Interviewer: What is the target, and where does the binder sit?

Designer: It is thiamine-phosphate synthase, an enzyme of vitamin B1 synthesis. The site is largely made of loops, with both hydrophobic and charged side chains. Structures and outcomes here all come from computer prediction, not measurement.

Interviewer: The target sequence is: MSAFSLDPFYLIVDSADWLPRLLPCGVRLVQLRVKDREEAALRAEIARARDLCAAHGAQLVVNDYWQLAIDLSCDFVHLGQGDLDTADIAAIRAHGIRLGVSTHDAAELERALALAPDYVALGPIYPTLLKQMAFTPQGLEKIGVWKRRIGAIPLVAIGGLTPERARAALAAGADSACVVTDILRASEPEARAREWVEATDEKRLRTPRRSATPL

The starting design, a 69-residue helical minibinder, is: RSPEGQIAEIAFDVEEYGSPEDFLRAKRRARARVDRVLEEWAGDPEVVAILRQFREYLERYIEREERKQ

Folding the sequences together gives this model.
């Protein structure tokens, strides 16, 4: 049995409605990130995303809602730093659910590592709003810093990525490049998703599991 | 938690939220989070200056969109 391997192309969608359009374009790893919905609608959205991802052989990651992930038999959640204040990590682990954690500075990284996460995310890599406020963004150099600290744990780069910037993040040491608005706000989201597949395909080919694996 | 990490998290949510109909809700949520960080870091003038600038940006957007309603 092969070890779990994080796909280098990581899409985030704000609705399950995207999945019938984008999963056929080559998406294998997708987070459902839904905010400001009533619980019944949220439960239905997660269940639909679960079933669509299963039908396409894609990995779903449920954002924030670890209790619903347990209730709906999802197997991967993503938590932000605020979520860690209230999340029952022992319950998540007891149900065999994989965990990804957002980090934005060194203290948050150490907090995340204490949880033995299945991946760590670093972002935003290319922010525009922070640049305007004279605040130092994360930047590509922090990818190397994070990767040296976390070792074999996969590193997800996120924030302001395009296909070209995804190539740069992966070359800098990230294991996965994560996208939201570059695809969801594209004039032709399906075509843009295929560009993302092409941009990240070299990482898939250059980072096999220890044994030779046909692609 | 550092003010840099908190500011980065808030900025990501404002910049990367996916749907235009959710932008107003996202910016209102961000304004509330900025106000909480301002209260926490009130004794640091450099942090306060950055956060007031961020709050002003959010407030202009919110006021403009609320006029359309």
């Amino acid at each position: 049995m092969s070890a779990f391997s994080l796909d280098p192309f990581y899409l985030i969608v704000d609705s399950a409605d995207w999945l019938p359009r984008l999963l056929p374009c080559g998406v294998r790893l997708v987070q459902l990130r839904v905010k400001d919905r009533e619980e019944a609608a949220l439960r239905a959205e997660i269940a639909r995303a679960r079933d669509l991802c299963a039908a396409h052989g894609a990995q779903l990651v449920v954002n924030d809602y670890w209790q619903l992930a347990i209730d709906l038999s999802c197997d991967f959640v993503h938590l932000g730093q605020g979520d860690l204040d209230t999340a029952d990590i022992a319950a998540i682990r007891a149900h065999g659910i994989r965990l990804g954690v957002s980090t934005h500075d060194a203290a948050e990284l150490e907090r995340a590592l204490a949880l033995a996460p299945d991946y760590v995310a670093l972002g935003p890599i290319y922010p525009t709003l922070l640049k305007q406020m004279a605040f130092t963004p994360q930047g590509l150099e922090k990818i190397g810093v994070w990767k040296r600290r976390i070792g074999a744990i996969p590193l997800v780069a996120i924030g302001g990525l395009t296909p070209e910037r995804a190539r740069a993040a992966l070359a800098a040491g990230a294991d996965s490049a994560c996208v939201v608005t570059d695809i969801l706000r594209a004039s032709e989201p399906e075509a843009r998703a295929r560009e993302w597949v092409e941009a990240t395909d070299e990482k898939r080919l250059r980072t096999p599991r220890r044994s030779a694996t046909p692609l | 938690r550092s003010p840099e990490g908190q500011i980065a998290e808030i900025a990501f949510d404002v910049e990367e939220y996916g749907s235009p109909e959710d932008f107003l809700r996202a910016k209102r949520r961000a304004r509330a989070r900025v106000d909480r960080v301002l209260e926490e870091w009130a004794g640091d003038p450099e942090v306060v200056a950055i956060l007031r600038q961020f709050r002003e940006y959010l407030e202009r957007y919110i006021e403009r969109e609320e006029r359309k309603q």

Imagine it with Arg1Glu, Gly18Met and Ile50Leu. How does affinity compare?

Designer: It is predicted to be lower, with no reliable pose. The binder's N-terminal Arg1 forms a salt bridge with target Glu108, which glutamate would probably repel. Gly18 in its loop and Ile50 in its third helix only graze the target. Any of the three mutations could be responsible.

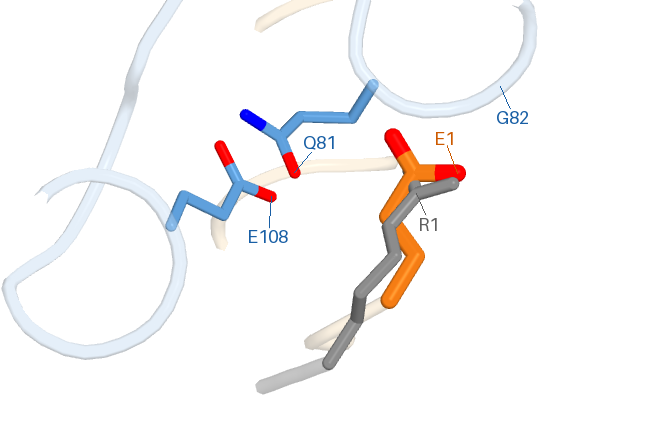
Arg1Glu near target Gln81 and Glu108, with the old side chain gray, the new one orange and target residues blue. The close-ups each come from a single predicted structure, whose polar contacts are dashed; the discussion ignores those that don't recur across predictions.

Interviewer: Briefly, Ala11Val with Glu16Phe?

Designer: The pair improves predicted binding, and this design becomes the incumbent. In the first helix, Val11 keeps alanine's contact with target Leu130. In the following loop, Phe16 gives up glutamate's hydrogen bonds to target Gly160 and Thr181 and lies against target Ile12, Asp14, Arg33 and Val180. Extra nonpolar contact may help, but neither mutation is isolated.

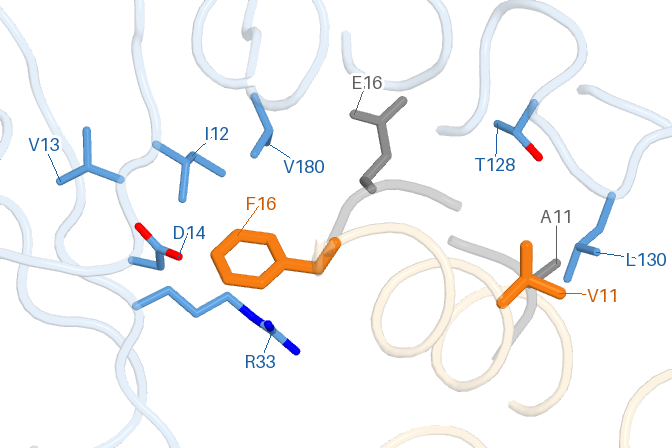
Glu16Phe and Ala11Val among target Ile12, Arg33, Leu130 and Val180.

Interviewer: Is it a worse binder after Arg1Gln, Phe12Asp and Glu15Thr?

Designer: Yes, far worse in the prediction, with no dependable placement. In the incumbent, Arg1 touches target Gln81, Phe12 rests on target Arg33, Ile158 and Val180, and Glu15 hydrogen-bonds to the backbone of target Leu129. Aspartate plausibly suits that partly hydrophobic patch poorly, and threonine may be too short to replace Glu15.

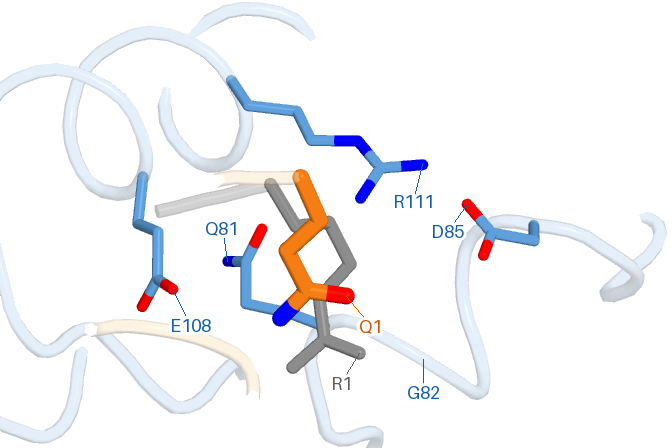
Arg1Gln near target Gln81, Glu108 and Arg111.

Interviewer: Does Gly5Ala weaken binding?

Designer: Yes, it is modelled as weaker. Glycine in the first helix hardly reaches the target, while alanine meets target His104 and Asp105. However, binder Glu9 loses its hydrogen bond to target Gln81, and Phe12 leaves target Arg33 and Val180. The methyl group may nudge the helix unfavorably in this design.

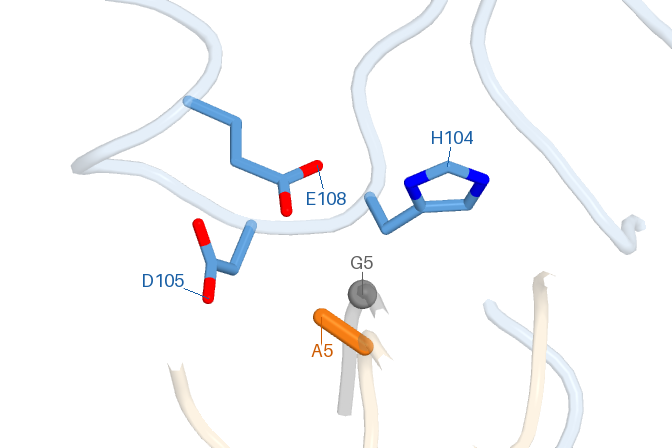
Gly5Ala beside target His104, Asp105 and Glu108.

Interviewer: Is a design with Pro3Tyr, Gly5Ala and Phe16Glu worth making for tighter binding?

Designer: Likely so. It is predicted to bind better and becomes the incumbent, keeping Val11. The pose shifts. Tyr3 reaches target Phe135, where proline had no steady contact, and Ala5 again meets target His104 and Asp105. The restored Glu16 hydrogen-bonds to target Gly160 and Thr181, while Glu15 gains a bond to the backbone of target Thr128. Gly5Ala hurt alone and brings the same contact losses here, so either its partners compensate or the new pose suits it.

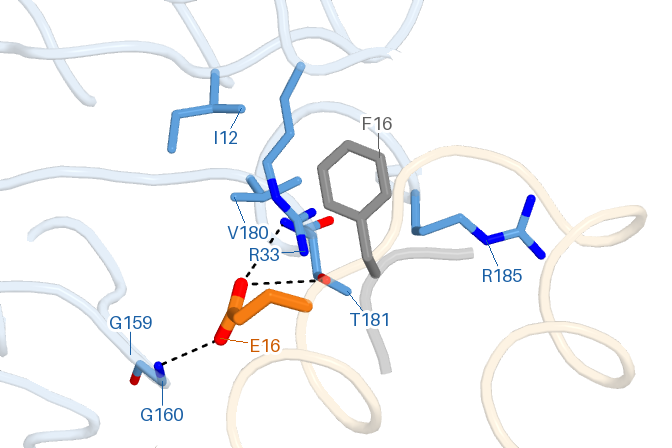
Phe16Glu near target Gly159, Gly160, Val180 and Thr181.

Interviewer: Suppose the incumbent takes Ile7Trp, Asp13Gln and Ile50Val. What happens to affinity?

Designer: Predicted affinity falls sharply, and the pose becomes uncertain. Both isoleucines sit against target Phe135, where tryptophan may crowd and valine may fall short. Glutamine also lacks the charge for Asp13's salt bridge with target Arg33. These costs cannot be separated.

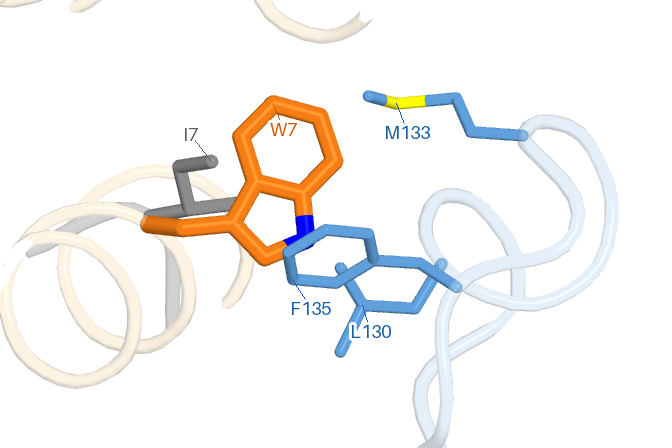
Ile7Trp laid onto the earlier design's pose, near target Leu130, Met133 and Phe135.

Interviewer: And Phe54Tyr?

Designer: It greatly impairs computed binding, leaving no credible pose. Phe54, in the third helix, leans on target Met133. Tyrosine adds only a hydroxyl, which suggests that this spot lacks room or a partner for a polar group.

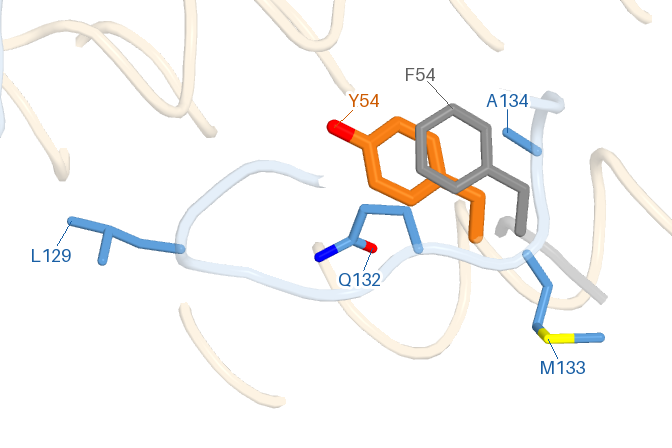
Phe54Tyr near target Leu129, Gln132 and Met133.

Interviewer: Is binding worse after Arg1Tyr and Tyr3Met?

Designer: Yes, it is expected to be much worse, and no placement is trustworthy. Arg1 pairs with target Glu108 and Tyr3 contacts target Phe135 in the incumbent. The mutations remove a favorable charge and an aromatic pairing, and either could matter.

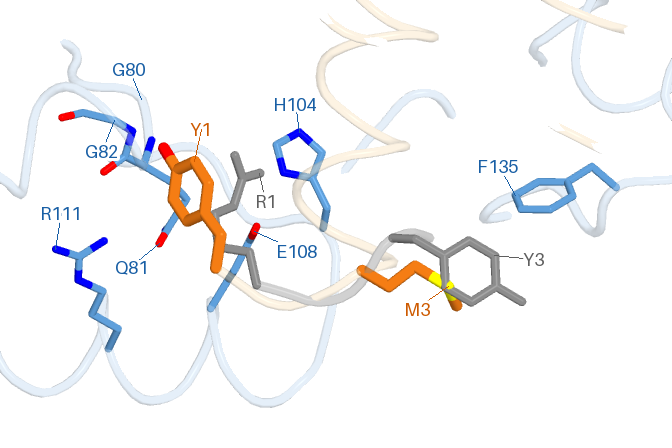
Arg1Tyr and Tyr3Met laid onto the earlier design's pose, near target Gln81, Glu108 and Phe135.

Interviewer: Would Tyr17Asn make it a weaker binder?

Designer: No, it is predicted to be about equivalent, so the incumbent stays. This loop position loses its contact with target Arg185 but keeps its backbone hydrogen bond to target Thr181. Binder Phe23 picks up a contact with that arginine, perhaps making the tyrosine ring dispensable.

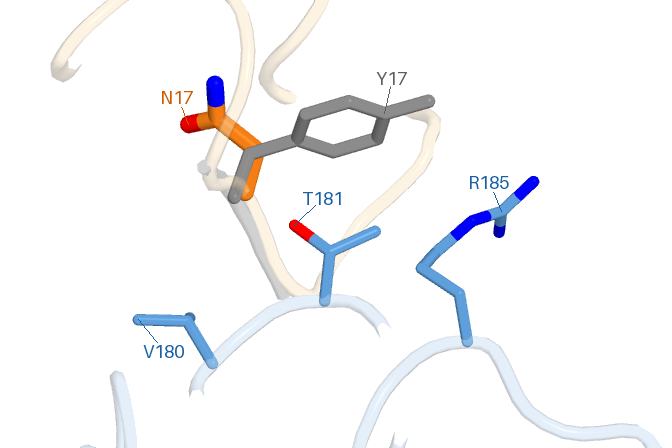
Tyr17Asn beside target Val180, Thr181 and Arg185.

Interviewer: Is Gly18Asn worth synthesizing?

Designer: No, the prediction is for weaker binding. Glycine only brushes the target, and asparagine gains a contact with target Leu184. But binder Glu15 and Tyr17 both lose backbone hydrogen bonds to target Thr181. A side chain here seems to displace the loop.

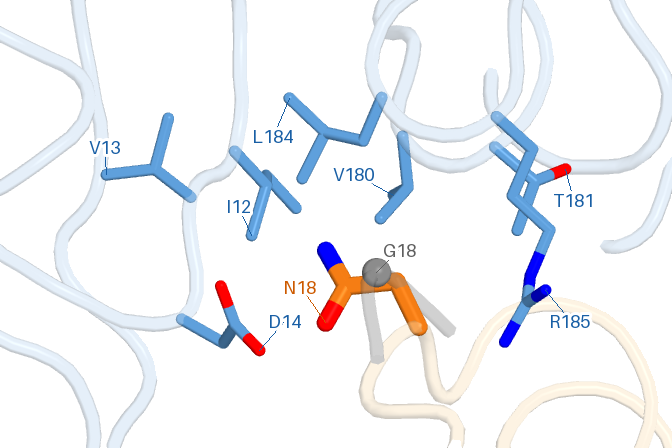
Gly18Asn near target Asp14, Thr181, Leu184 and Arg185.

Interviewer: Picture a design with Glu15Leu, Glu16Ile and Tyr57Thr. How does it compare?

Designer: Its computed affinity is far lower, without a convincing pose. The two glutamates hydrogen-bond to backbone at target Thr128, Leu129, Gly160 and Thr181, which leucine and isoleucine side chains cannot do. Threonine also removes the ring that binder Tyr57 sets against target Leu129. Losing both carboxylates is a plausible cause, though Phe16 shows that Glu16 can be replaced in some settings.

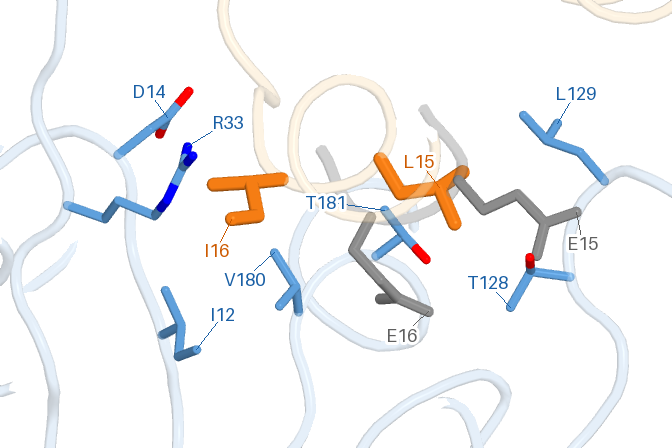
Glu16Ile and Glu15Leu among target Thr128, Leu129, Val180 and Thr181.

Interviewer: What about Gly18Tyr with Phe54Met?

Designer: They badly impair predicted binding, and the binder has no well-defined position. Tyrosine adds bulk where Gly18 skims target Leu184 and Arg185, and methionine replaces the flat ring against target Met133. Both positions have already proved sensitive individually, so either could be the cause.

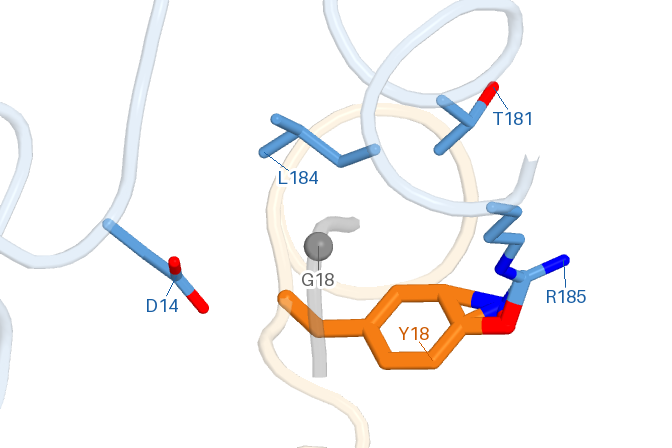
Gly18Tyr near target Asp14, Leu184 and Arg185.

Interviewer: Does the binder fare worse with Glu9Gln and Val11Met?

Designer: Yes, it is modelled to bind far worse. Gln9 keeps its contact with target His104 and adds a hydrogen bond, while Met11 adds target Pro127 to valine's contacts with Leu129 and Leu130. Binder Val14 loses target Leu129, but Phe54 gains it. The contacts don't explain so large a drop.

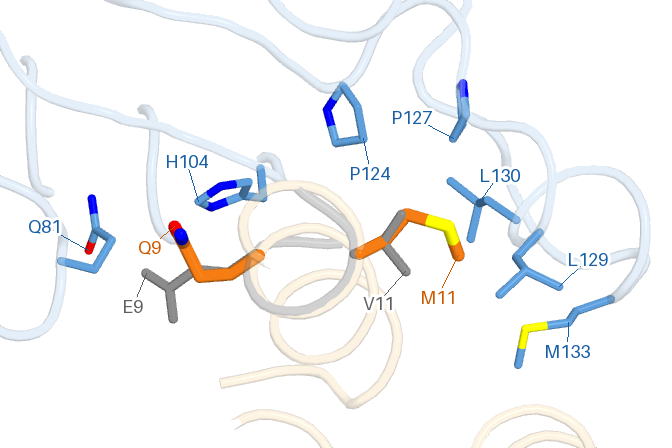
Val11Met and Glu9Gln near target His104, Pro127, Leu129 and Leu130.

Interviewer: Does Phe54Glu make it weaker?

Designer: Yes, much weaker by prediction, with no secure pose. A carboxylate replaces the ring touching target Met133, and placing charge against this hydrophobic surface is probably costly.

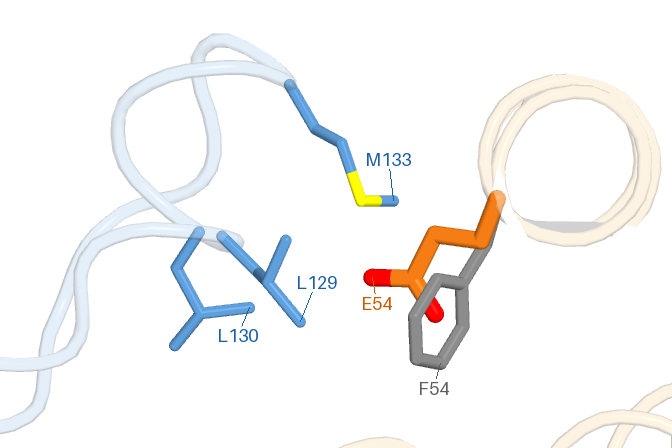
Phe54Glu laid onto the earlier design's pose, near target Leu129, Leu130 and Met133.

Interviewer: Would Tyr57His be worth making?

Designer: Very likely. It is predicted to bind far better and becomes the incumbent. This third-helix position trades target Leu129 for Gln132 and Met133, and binder Val11 gains target Pro124 and Pro127. Some contacts go, including the Glu15 and Ser19 hydrogen bonds to the target's Thr128 side chain and Asp14 that involve Ser19's backbone. The smaller, more polar ring may let the helices settle more snugly against this stretch of the target.

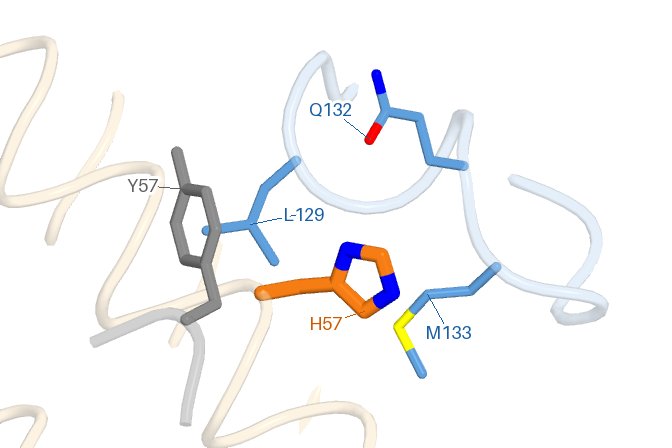
Tyr57His beside target Leu129, Gln132 and Met133.

Interviewer: Which design is best overall?

Designer: That one, with Pro3Tyr, Gly5Ala, Ala11Val and Tyr57His relative to the start. It has a confidently modelled interface and far better predicted binding, although Tyr3 no longer makes a steady target contact.

Its sequence is: RSYEAQIAEIVFDVEEYGSPEDFLRAKRRARARVDRVLEEWAGDPEVVAILRQFREHLERYIEREERKQ

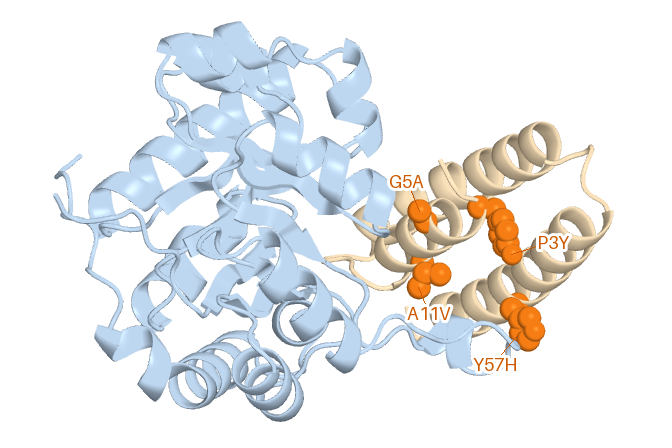
The final complex, with the target pale blue, the binder pale orange and side chains that differ from the start as orange spheres.

Interviewer: What does this target want from a binder?

Designer: The predictions favor hydrophobic cover along the target stretch from Pro124 to Phe135, using binder Ile7, Val11 and Phe54, with His57 beside target Gln132 and Met133. They also favor keeping binder Phe12 on target Ile158, Asp13 paired with target Arg33, and Glu15 and Glu16 bonded to the target's backbone, along with Arg1 at the tip. Only designs with several mutations probe Arg1, Ile7, Val11 and those four central residues, so that advice is less certain.

The clearest single-mutation lessons are histidine over tyrosine at binder position 57, phenylalanine at 54 and glycine at 18, while 17 tolerates asparagine. The predictions argue against a hydroxyl or negative charge at 54 and added bulk at 18, and a new contact is no guarantee of improvement.